The target is bacterial ribosome-binding factor A, a protein that helps the small ribosomal subunit mature.

Target sequence: MKHPKTKRARRVGVEIQKILADRIRELIRAKFSDVIVSVPEVRLSDDLGTAEIYVSVFGIDDPKPVHLEIKRNIKQMRSEVAAALRIRKLPEFRFVWDDTMERADRIEKLLIQLNDPPPPHTEDPSDPA

The starting design is a 94-residue minibinder: GPPPLTEEERAENRRAFSAAVDRVAEQATPKERAILEALRELVLEKMGEPSPDPRSPEYFWQLFKDIFLEILRRQGYPEEEVERHREIFEEARQ

Predicted structure:
Amino acid sequence: MKHPKTKRARRVGVEIQKILADRIRELIRAKFSDVIVSVPEVRLSDDLGTAEIYVSVFGIDDPKPVHLEIKRNIKQMRSEVAAALRIRKLPEFRFVWDDTMERADRIEKLLIQLNDPPPPHTEDPSDPA
Amino acid sequence: GPPPLTEEERAENRRAFSAAVDRVAEQATPKERAILEALRELVLEKMGEPSPDPRSPEYFWQLFKDIFLEILRRQGYPEEEVERHREIFEEARQ
Repeated sequence: MKHPKTKRARRVGVEIQKILADRIRELIRAKFSDVIVSVPEVRLSDDLGTAEIYVSVFGIDDPKPVHLEIKRNIKQMRSEVAAALRIRKLPEFRFVWDDTMERADRIEKLLIQLNDPPPPHTEDPSDPA
Repeated sequence: GPPPLTEEERAENRRAFSAAVDRVAEQATPKERAILEALRELVLEKMGEPSPDPRSPEYFWQLFKDIFLEILRRQGYPEEEVERHREIFEEARQ
């Protein structure tokens, strides 16, 4: 879905992003240890019919359980957004599991360096620095 | 979809991002600054890549913030201190 062209669609998308970012973070923190979840962007179609919700997950080898937990709560999240925005026609939510920054190796190395200089983790040392 | 960003537009976005990171760093400890600098490099690399579907500057800022705050949690920061840093990010945002 392309970037929204109207000012209204951009503003509503930003408002949805703020609500969902907080709710998804709270949801995932309650259920998963050491998982980073971010909702960096919501793209709302110009007719306000569809919201693509970009979600990035780090800190877990298989993110599918996190994706499923988010999906399980979609009805409650839609209700919260509808109440906060006071709109009659709530857009259809479509989650996009975004991997734009998915270089787990580089982010994982950063986390290991901050905790313990000799990293025991990776089997394949593609970047020994 | 929207047209791809020009090289000049990408450079402007990277400068604005770096300026906001500098504002966060003004209130950071030396250890926190080291983390911010390492993350800055990773995000700037991604922001500099041409894309037919570019992410917004707000996308990169939110992602940078969320990763940094989680790194602080892993370093043992209590949630009160993590929240204080979140507020600093919000104040630094442009």

The site spans the target's strands and neighboring helices and loops. It offers hydrophobic side chains (I36, F58, M101, I107, L110, L111, L114), a polar patch around R43, D98 and T100, and positive charges at R25, R29 and R106. The binder meets it mainly with helices 2 and 3 and the loop between them.

Every verdict on binding comes from a computed assessment of the interface, and the structures too are modelled, not measured. Each trial mutates the baseline, the best design so far, and is compared with it. All mutations are in the binder.

## Trial 1: Position 42

What does L42→I do in helix 2?

Prediction: The mutation is predicted to be advantageous, and it enters the baseline. Leucine rests against the target's R106, while isoleucine touches both R106 and I107. Elsewhere, the binder's R55 gains a hydrogen bond to the target's T100, and its I71 reaches the target's L114. Isoleucine branches closer to the backbone, a shape that may fit this target helix better.

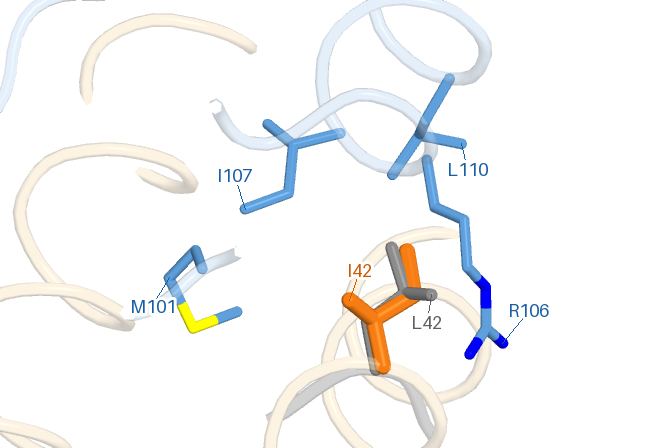
L42→I beside the target's R106 and I107, with the old side chain gray, the new one orange and target residues blue. Each close-up shows one of several predicted models, with close polar atoms joined by dashes; the discussion ignores those that don't recur across predictions.

## Trial 2: Position 55

How does the loop take R55→K?

Prediction: The change is predicted to be tolerated, and the baseline stays. Arginine lies against the target's Y54, hydrogen-bonds to T100 and forms a salt bridge with D98, while sitting near the like charge of R43. Lysine keeps all of this except the salt bridge, which therefore seems dispensable.

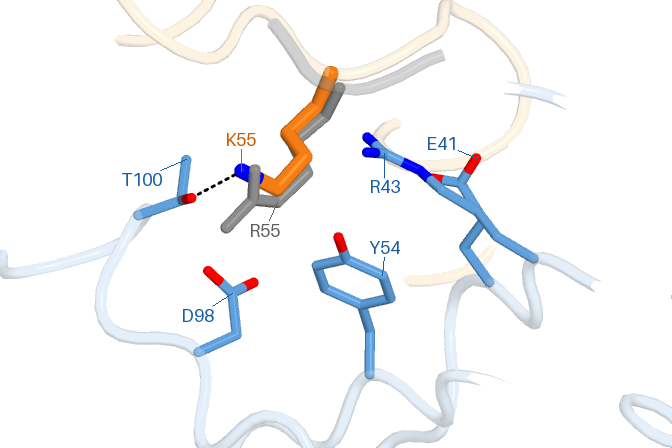
R55→K with the target's R43, Y54, D98 and T100.

## Trial 3: Positions 54, 59 and 67

What follows from P54→Y in the loop, with Y59→K and I67→V in helix 3?

Prediction: This design is expected to be a much weaker binder and is set aside. Position 54 trades a backbone hydrogen bond to the target's R43 for packing on the target's Y54. At 59, tyrosine covers the target's P40, D98 and T100 and hydrogen-bonds to D98; lysine keeps P40, forms a salt bridge with D98 and hydrogen-bonds to T100. Valine at 67 retains the target's F58 and adds I36.

The pose shifts, and the binder's D53 loses its salt bridge to the target's R43. The new contacts apparently cannot make up for the disturbed fit, though no single mutation can be blamed.

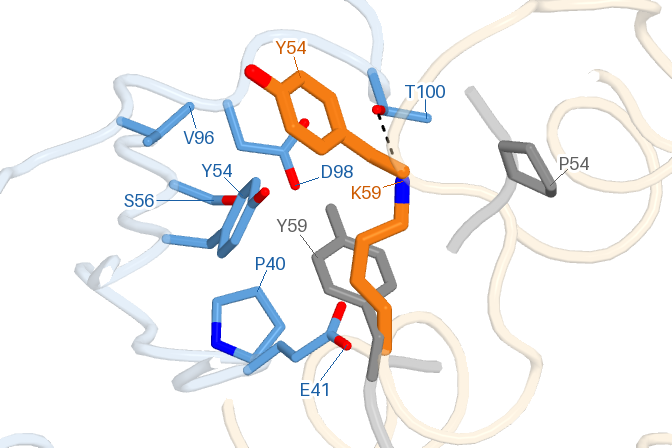
Y59→K and P54→Y near the target's P40, Y54, D98 and T100.

## Trial 4: Position 75

Does Q75→L matter in helix 3?

Prediction: It is predicted to be tolerated, leaving the baseline as it is. Glutamine hydrogen-bonds to the backbone of the target's L114. Leucine has no polar group to do so and only grazes that residue, suggesting that the bond contributes little.

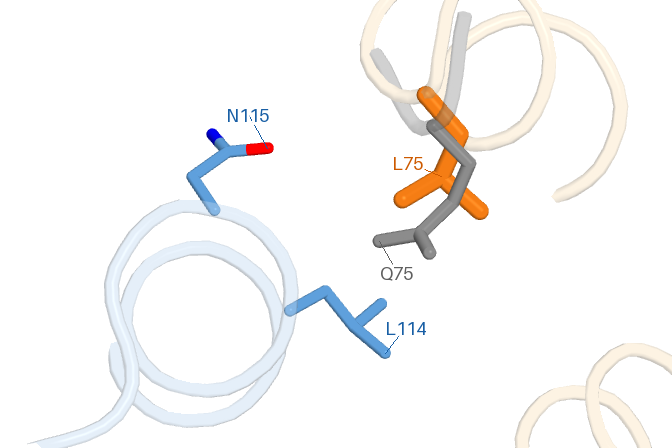
Q75→L beside the target's L114 and N115.

## Trial 5: Positions 56, 63 and 71

What happens with S56→V in the loop, plus L63→H and I71→W in helix 3?

Prediction: The combination is predicted to be severely damaging and is dropped. Position 56 moves from brushing the target's E41 to packing on H3. Histidine at 63 keeps leucine's contacts with the target's F58 and M101, adds P40, and hydrogen-bonds to the target's S38 and S56. Tryptophan at 71 keeps the target's L111, loses L114 and hydrogen-bonds to N115.

More hydrogen bonds need not mean a better interface. A polar ring at 63 or a bulky one at 71 may suit these hydrophobic surfaces poorly, but their effects cannot be separated here.

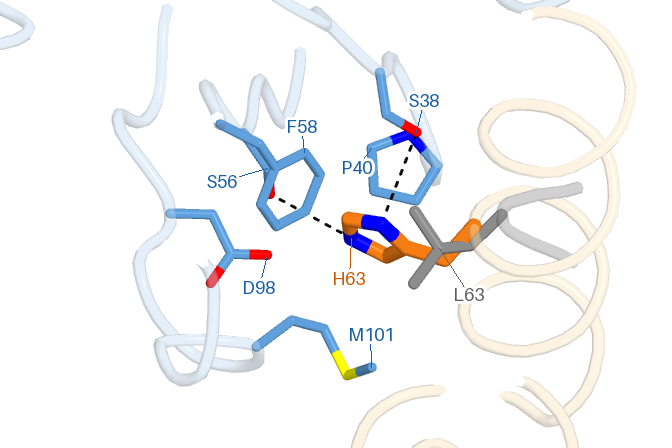
L63→H among the target's S38, P40, S56, F58 and M101.

## Trial 6: Positions 43, 54 and 66

How do V43→I in helix 2, P54→H in the loop and D66→Q in helix 3 fare together?

Prediction: The set is predicted to be tolerated, and it is not kept. Position 43 loses only a faint touch on the target's M101. Histidine at 54 preserves the backbone hydrogen bond to the target's R43. Glutamine at 66 still lies against the target's S38, but its hydrogen bond moves from that serine to the backbone of V39. Other contacts come and go, and the exchanges seem to balance.

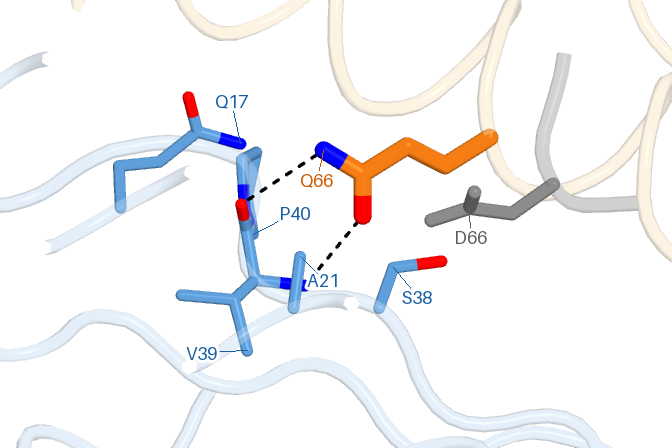
D66→Q near the target's S38, V39 and P40.

## Trial 7: Position 55

What does an aromatic ring do in R55→Y?

Prediction: A weaker binder is expected, so arginine stays. Tyrosine packs on the target's Y54 and removes the like charge beside R43, but it makes neither the D98 salt bridge nor the T100 hydrogen bond. Since lysine manages without the bridge, losing both polar links may be the problem. A few new packing contacts elsewhere do not compensate.

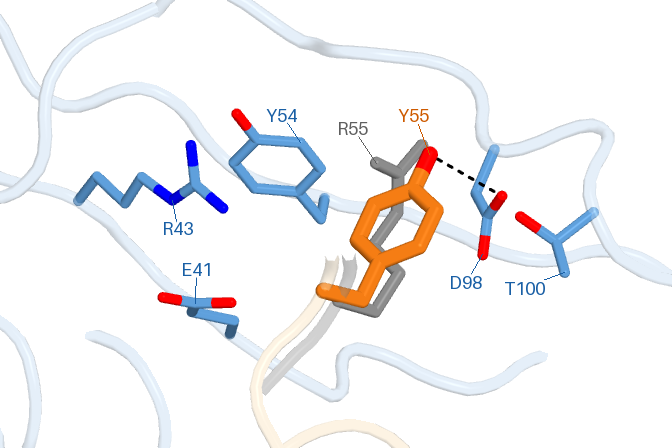
R55→Y with the target's R43, Y54, D98 and T100.

## Trial 8: Position 46

What comes of K46→M in helix 2?

Prediction: The mutation is predicted to be tolerated and is not carried forward. Lysine lies along the target's T100 and M101 and hydrogen-bonds to the T100 backbone; methionine rests on R103 instead. The binder's R55 and Y59 also lose their T100 contacts, while its I42 gains the target's L110. The links to T100 thus appear able to lapse in some settings.

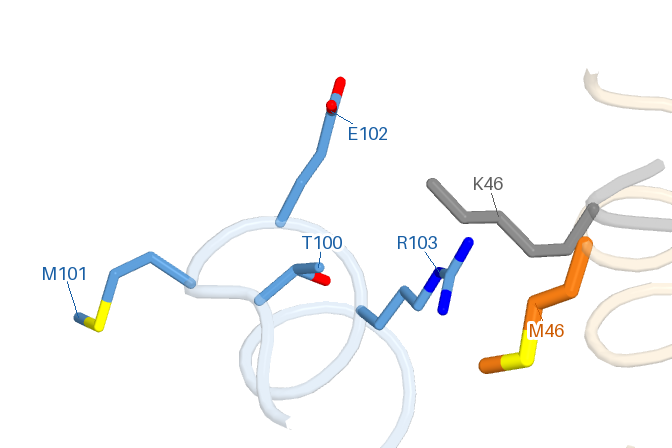
K46→M near the target's T100, M101 and R103.

## Trial 9: Position 55

How does R55→H compare?

Prediction: Binding is expected to be about the same, and the baseline holds. Histidine packs on the target's Y54 and T100 and keeps the T100 hydrogen bond, with neither the D98 salt bridge nor the like charge near R43. A full positive charge seems unnecessary if the side chain can still make a polar contact here.

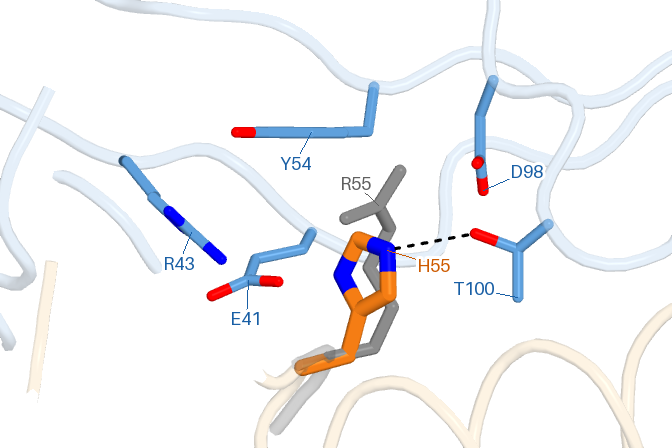
R55→H with the target's R43, Y54, D98 and T100.

## Trial 10: Position 74

What is the effect of R74→K in helix 3?

Prediction: The swap is predicted to be tolerated, with no change of baseline. Arginine touches the target's D34 and I36 and hydrogen-bonds to the D34 backbone. Lysine keeps only the I36 contact, so the hydrogen bond appears to add little.

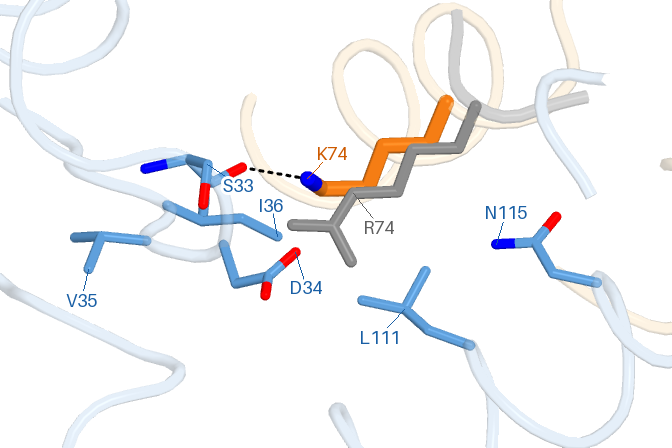
R74→K beside the target's D34 and I36.

## Trial 11: Positions 46, 49 and 55

What results from K46→M in helix 2, with E49→W and R55→D in the loop?

Prediction: Together they are predicted to be highly damaging and are discarded. Methionine leaves the target's T100 and M101 for R103 and I107. Tryptophan reaches the target's E102, where glutamate had no lasting contact. Aspartate at 55 loses all of arginine's contacts, and the salt bridge from the binder's D53 to the target's R43 disappears.

K46→M alone is tolerated, so suspicion falls on the other two or the combination. A short acid near the target's D98 is a plausible cause, but it is not tested alone.

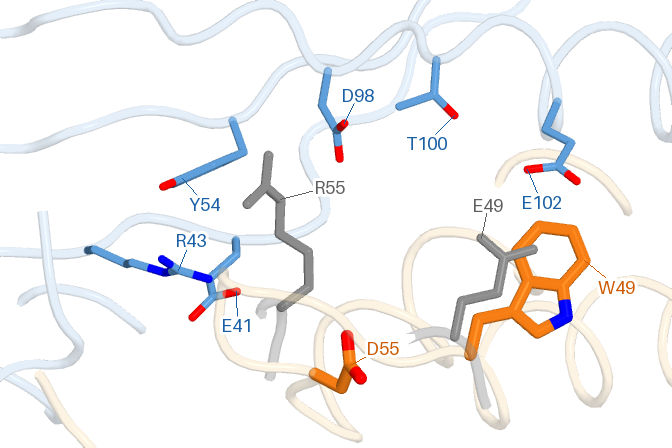
R55→D and E49→W near the target's R43, Y54, D98, T100 and E102.

## Trial 12: Position 56

What if the loop loses a side chain through S56→G?

Prediction: The loss is predicted to be tolerated, and serine remains in the baseline. Serine only brushes the target's E41, and glycine makes no lasting contact, so there is probably little to lose. The binder's R55 and Y59 again let go of the target's T100 without evident cost.

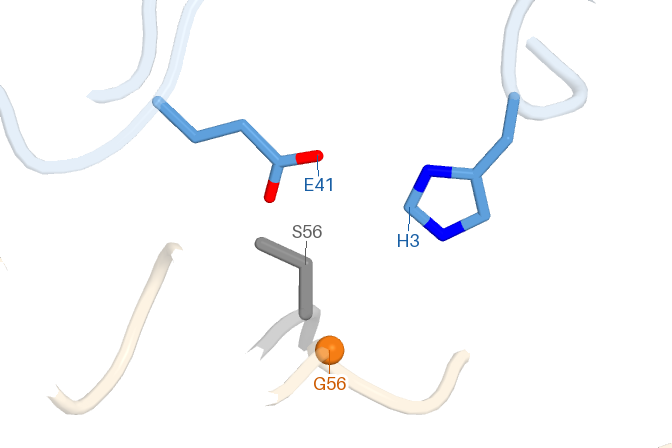
S56→G near the target's H3 and E41.

## Trial 13: Position 70

How does the charge reversal E70→R play out in helix 3?

Prediction: It is predicted to be damaging, and glutamate is retained. Both side chains lie against the target's I36. The binder's Y59 loses its packing on the target's T100, but tolerated designs lose that too, so the contacts do not explain the result. One possibility is electrostatic: the target's R29 is nearby and should favor an acid over another arginine.

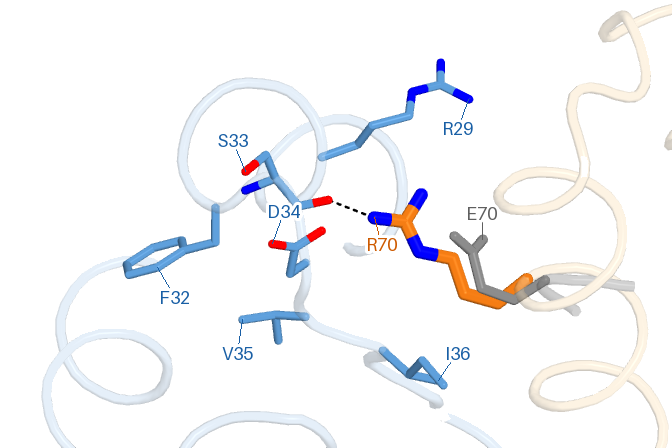
E70→R near the target's R29 and I36.

## Trial 14: Position 75

What does Q75→F bring to helix 3?

Prediction: No real change in binding is expected, and the baseline stands. Phenylalanine replaces the hydrogen bond to the backbone of the target's L114 with packing on L114 and P117. Glutamine, leucine and phenylalanine all fare alike, suggesting an undemanding position at the edge of the site.

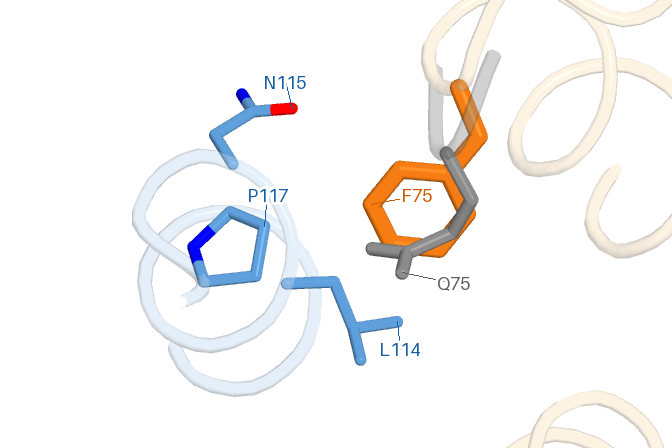
Q75→F beside the target's L114 and P117.

## Trial 15: Position 55

What happens with a small, branched side chain, R55→V?

Prediction: This variant is expected to be a weaker binder and is rejected. Valine only skims the target's H3, E41, R43 and T100, giving up the Y54 packing and both polar links. Arginine, lysine and histidine all pack on Y54 and make a polar contact; tyrosine manages only the first, and valine neither. The position seems to favor having both.

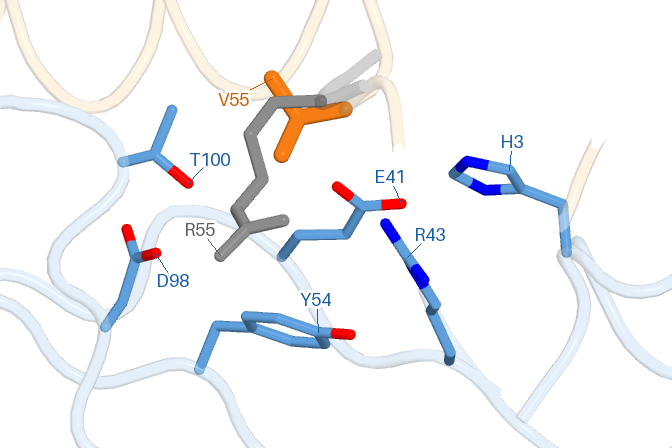
R55→V with the target's H3, E41, R43, Y54 and T100.

## Trial 16: Position 45

Does length matter for E45→D in helix 2?

Prediction: The shorter acid is predicted to be tolerated, though it is not adopted. Either acid forms a salt bridge with the target's R106, whose flexibility may absorb the difference. The binder's D53 loses its bridge to the target's R43, so that loss alone is unlikely to explain trials 3 and 11.

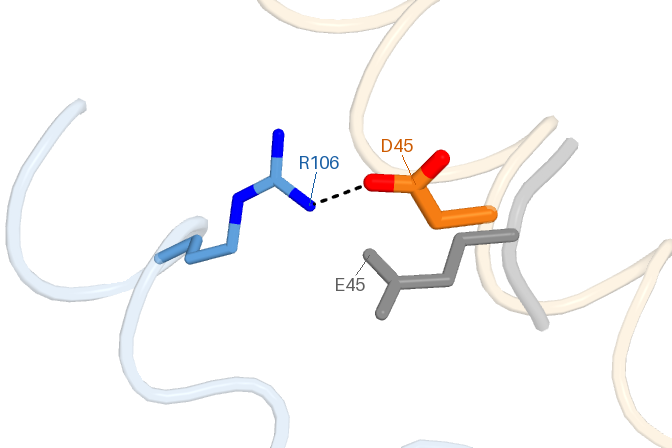
E45→D beside the target's R106.

## Trial 17: Positions 59, 62 and 66

How does helix 3 respond to Y59→N, Q62→M and D66→N?

Prediction: A far weaker binder is expected, and the mutations are dropped. In the baseline, Y59 covers the target's P40, D98 and T100 and hydrogen-bonds to D98, Q62 rests on P40, and D66 hydrogen-bonds to S38. The mutant cannot be placed on the target with confidence, so its contacts are unknown. Both designs that replace Y59 fare very poorly, hinting that its ring is an anchor, but each carries other mutations.

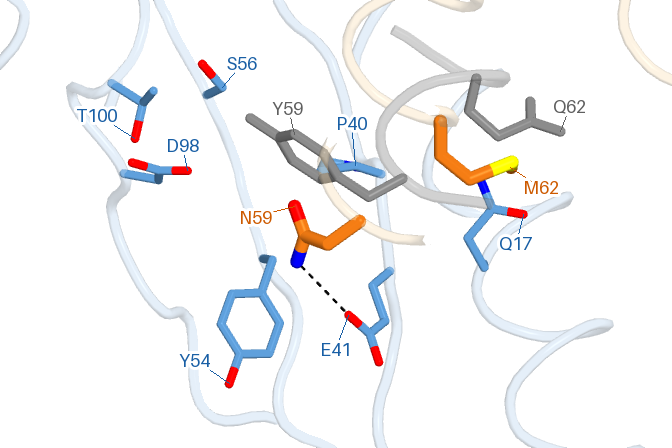
Y59→N and Q62→M near the target's P40, D98 and T100.

## Trial 18: Position 74

What does removing a charge with R74→M do?

Prediction: A stronger binder is expected, and M74 joins I42 in the baseline. Methionine keeps arginine's packing on the target's D34 and I36 but drops the hydrogen bond to the D34 backbone. Lysine also drops that bond without any gain, so the benefit may come from placing an uncharged, hydrophobic chain against I36.

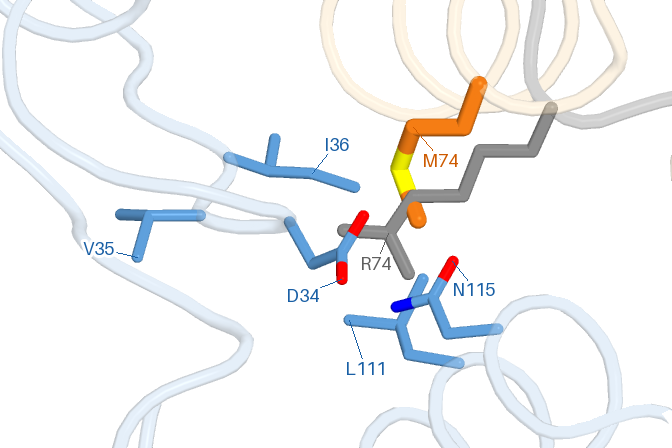
R74→M beside the target's D34 and I36.

## Trial 19: Positions 2, 46 and 55

What is the result of P2→E near the N-terminus, K46→V in helix 2 and R55→K in the loop?

Prediction: The trio is predicted to be advantageous and becomes the baseline. Position 2 touches the target's H3 before and after, and position 46 likewise stays on M101. At 55, lysine remains against the target's Y54 and near R43, exchanging the D98 salt bridge for a T100 hydrogen bond. The binder's E79 loses its salt bridge to the target's R29.

Valine may suit the hydrophobic M101 better than lysine does, but the contacts offer no clear explanation. R55→K alone is neutral on an earlier baseline, and no mutation here can take individual credit.

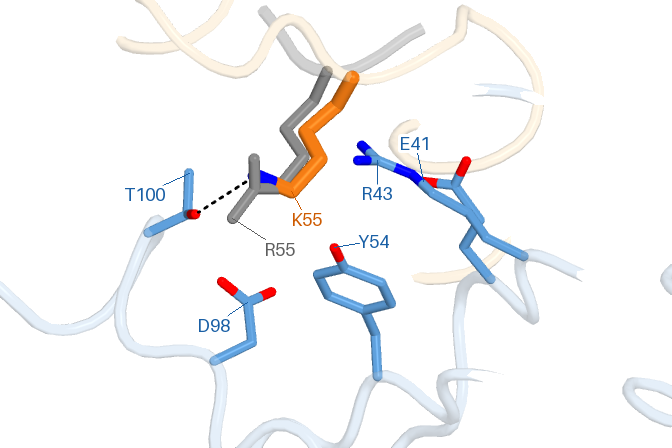
R55→K with the target's R43, Y54, D98 and T100.

## What the target favors

The best design overall comes from trial 19 and carries P2→E, L42→I, K46→V, R55→K and R74→M. It is expected to be a much stronger binder than the starting design, and its interface is modelled with confidence.

Final sequence: GEPPLTEEERAENRRAFSAAVDRVAEQATPKERAILEALREIVLEVMGEPSPDPKSPEYFWQLFKDIFLEILRMQGYPEEEVERHREIFEEARQ

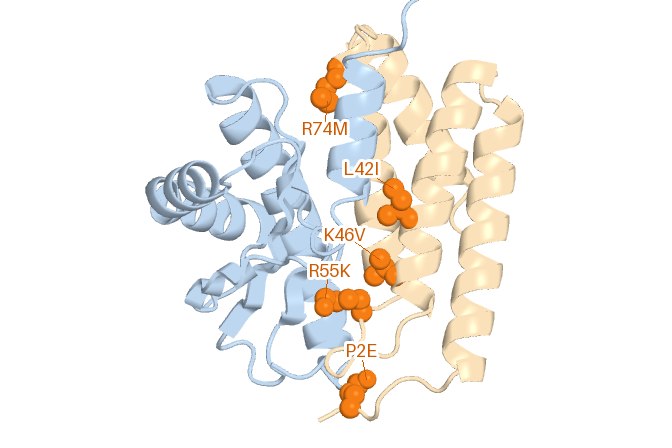
The final complex, with the target pale blue, the binder pale orange and the side chains that differ from the start as orange spheres.

The predictions favor hydrophobic side chains of moderate size. The clearest cases are the binder's I42 against the target's R106 and I107, and its M74 against D34 and I36. The binder's L63, I67 and I71 cover the target's F58, L111 and L114, and its Y59 spans P40 and D98. These four seem worth keeping, although they are only ever changed alongside other positions.

Among polar positions, the predictions favor an acid of either length at binder position 45, facing the target's R106, and glutamate over arginine at 70, where the final design forms a salt bridge with the target's R29. Position 55 does best with arginine, lysine or histidine, which reach both the target's Y54 and its D98–T100 patch. Position 75 is permissive, and 56 accepts glycine.

The predictions argue against tyrosine or valine at 55 and arginine at 70. Less certainly, they discourage aspartate at 55, replacing Y59, and trading the aliphatic side chains at 63 and 71 for polar or bulky rings, even when these add hydrogen bonds.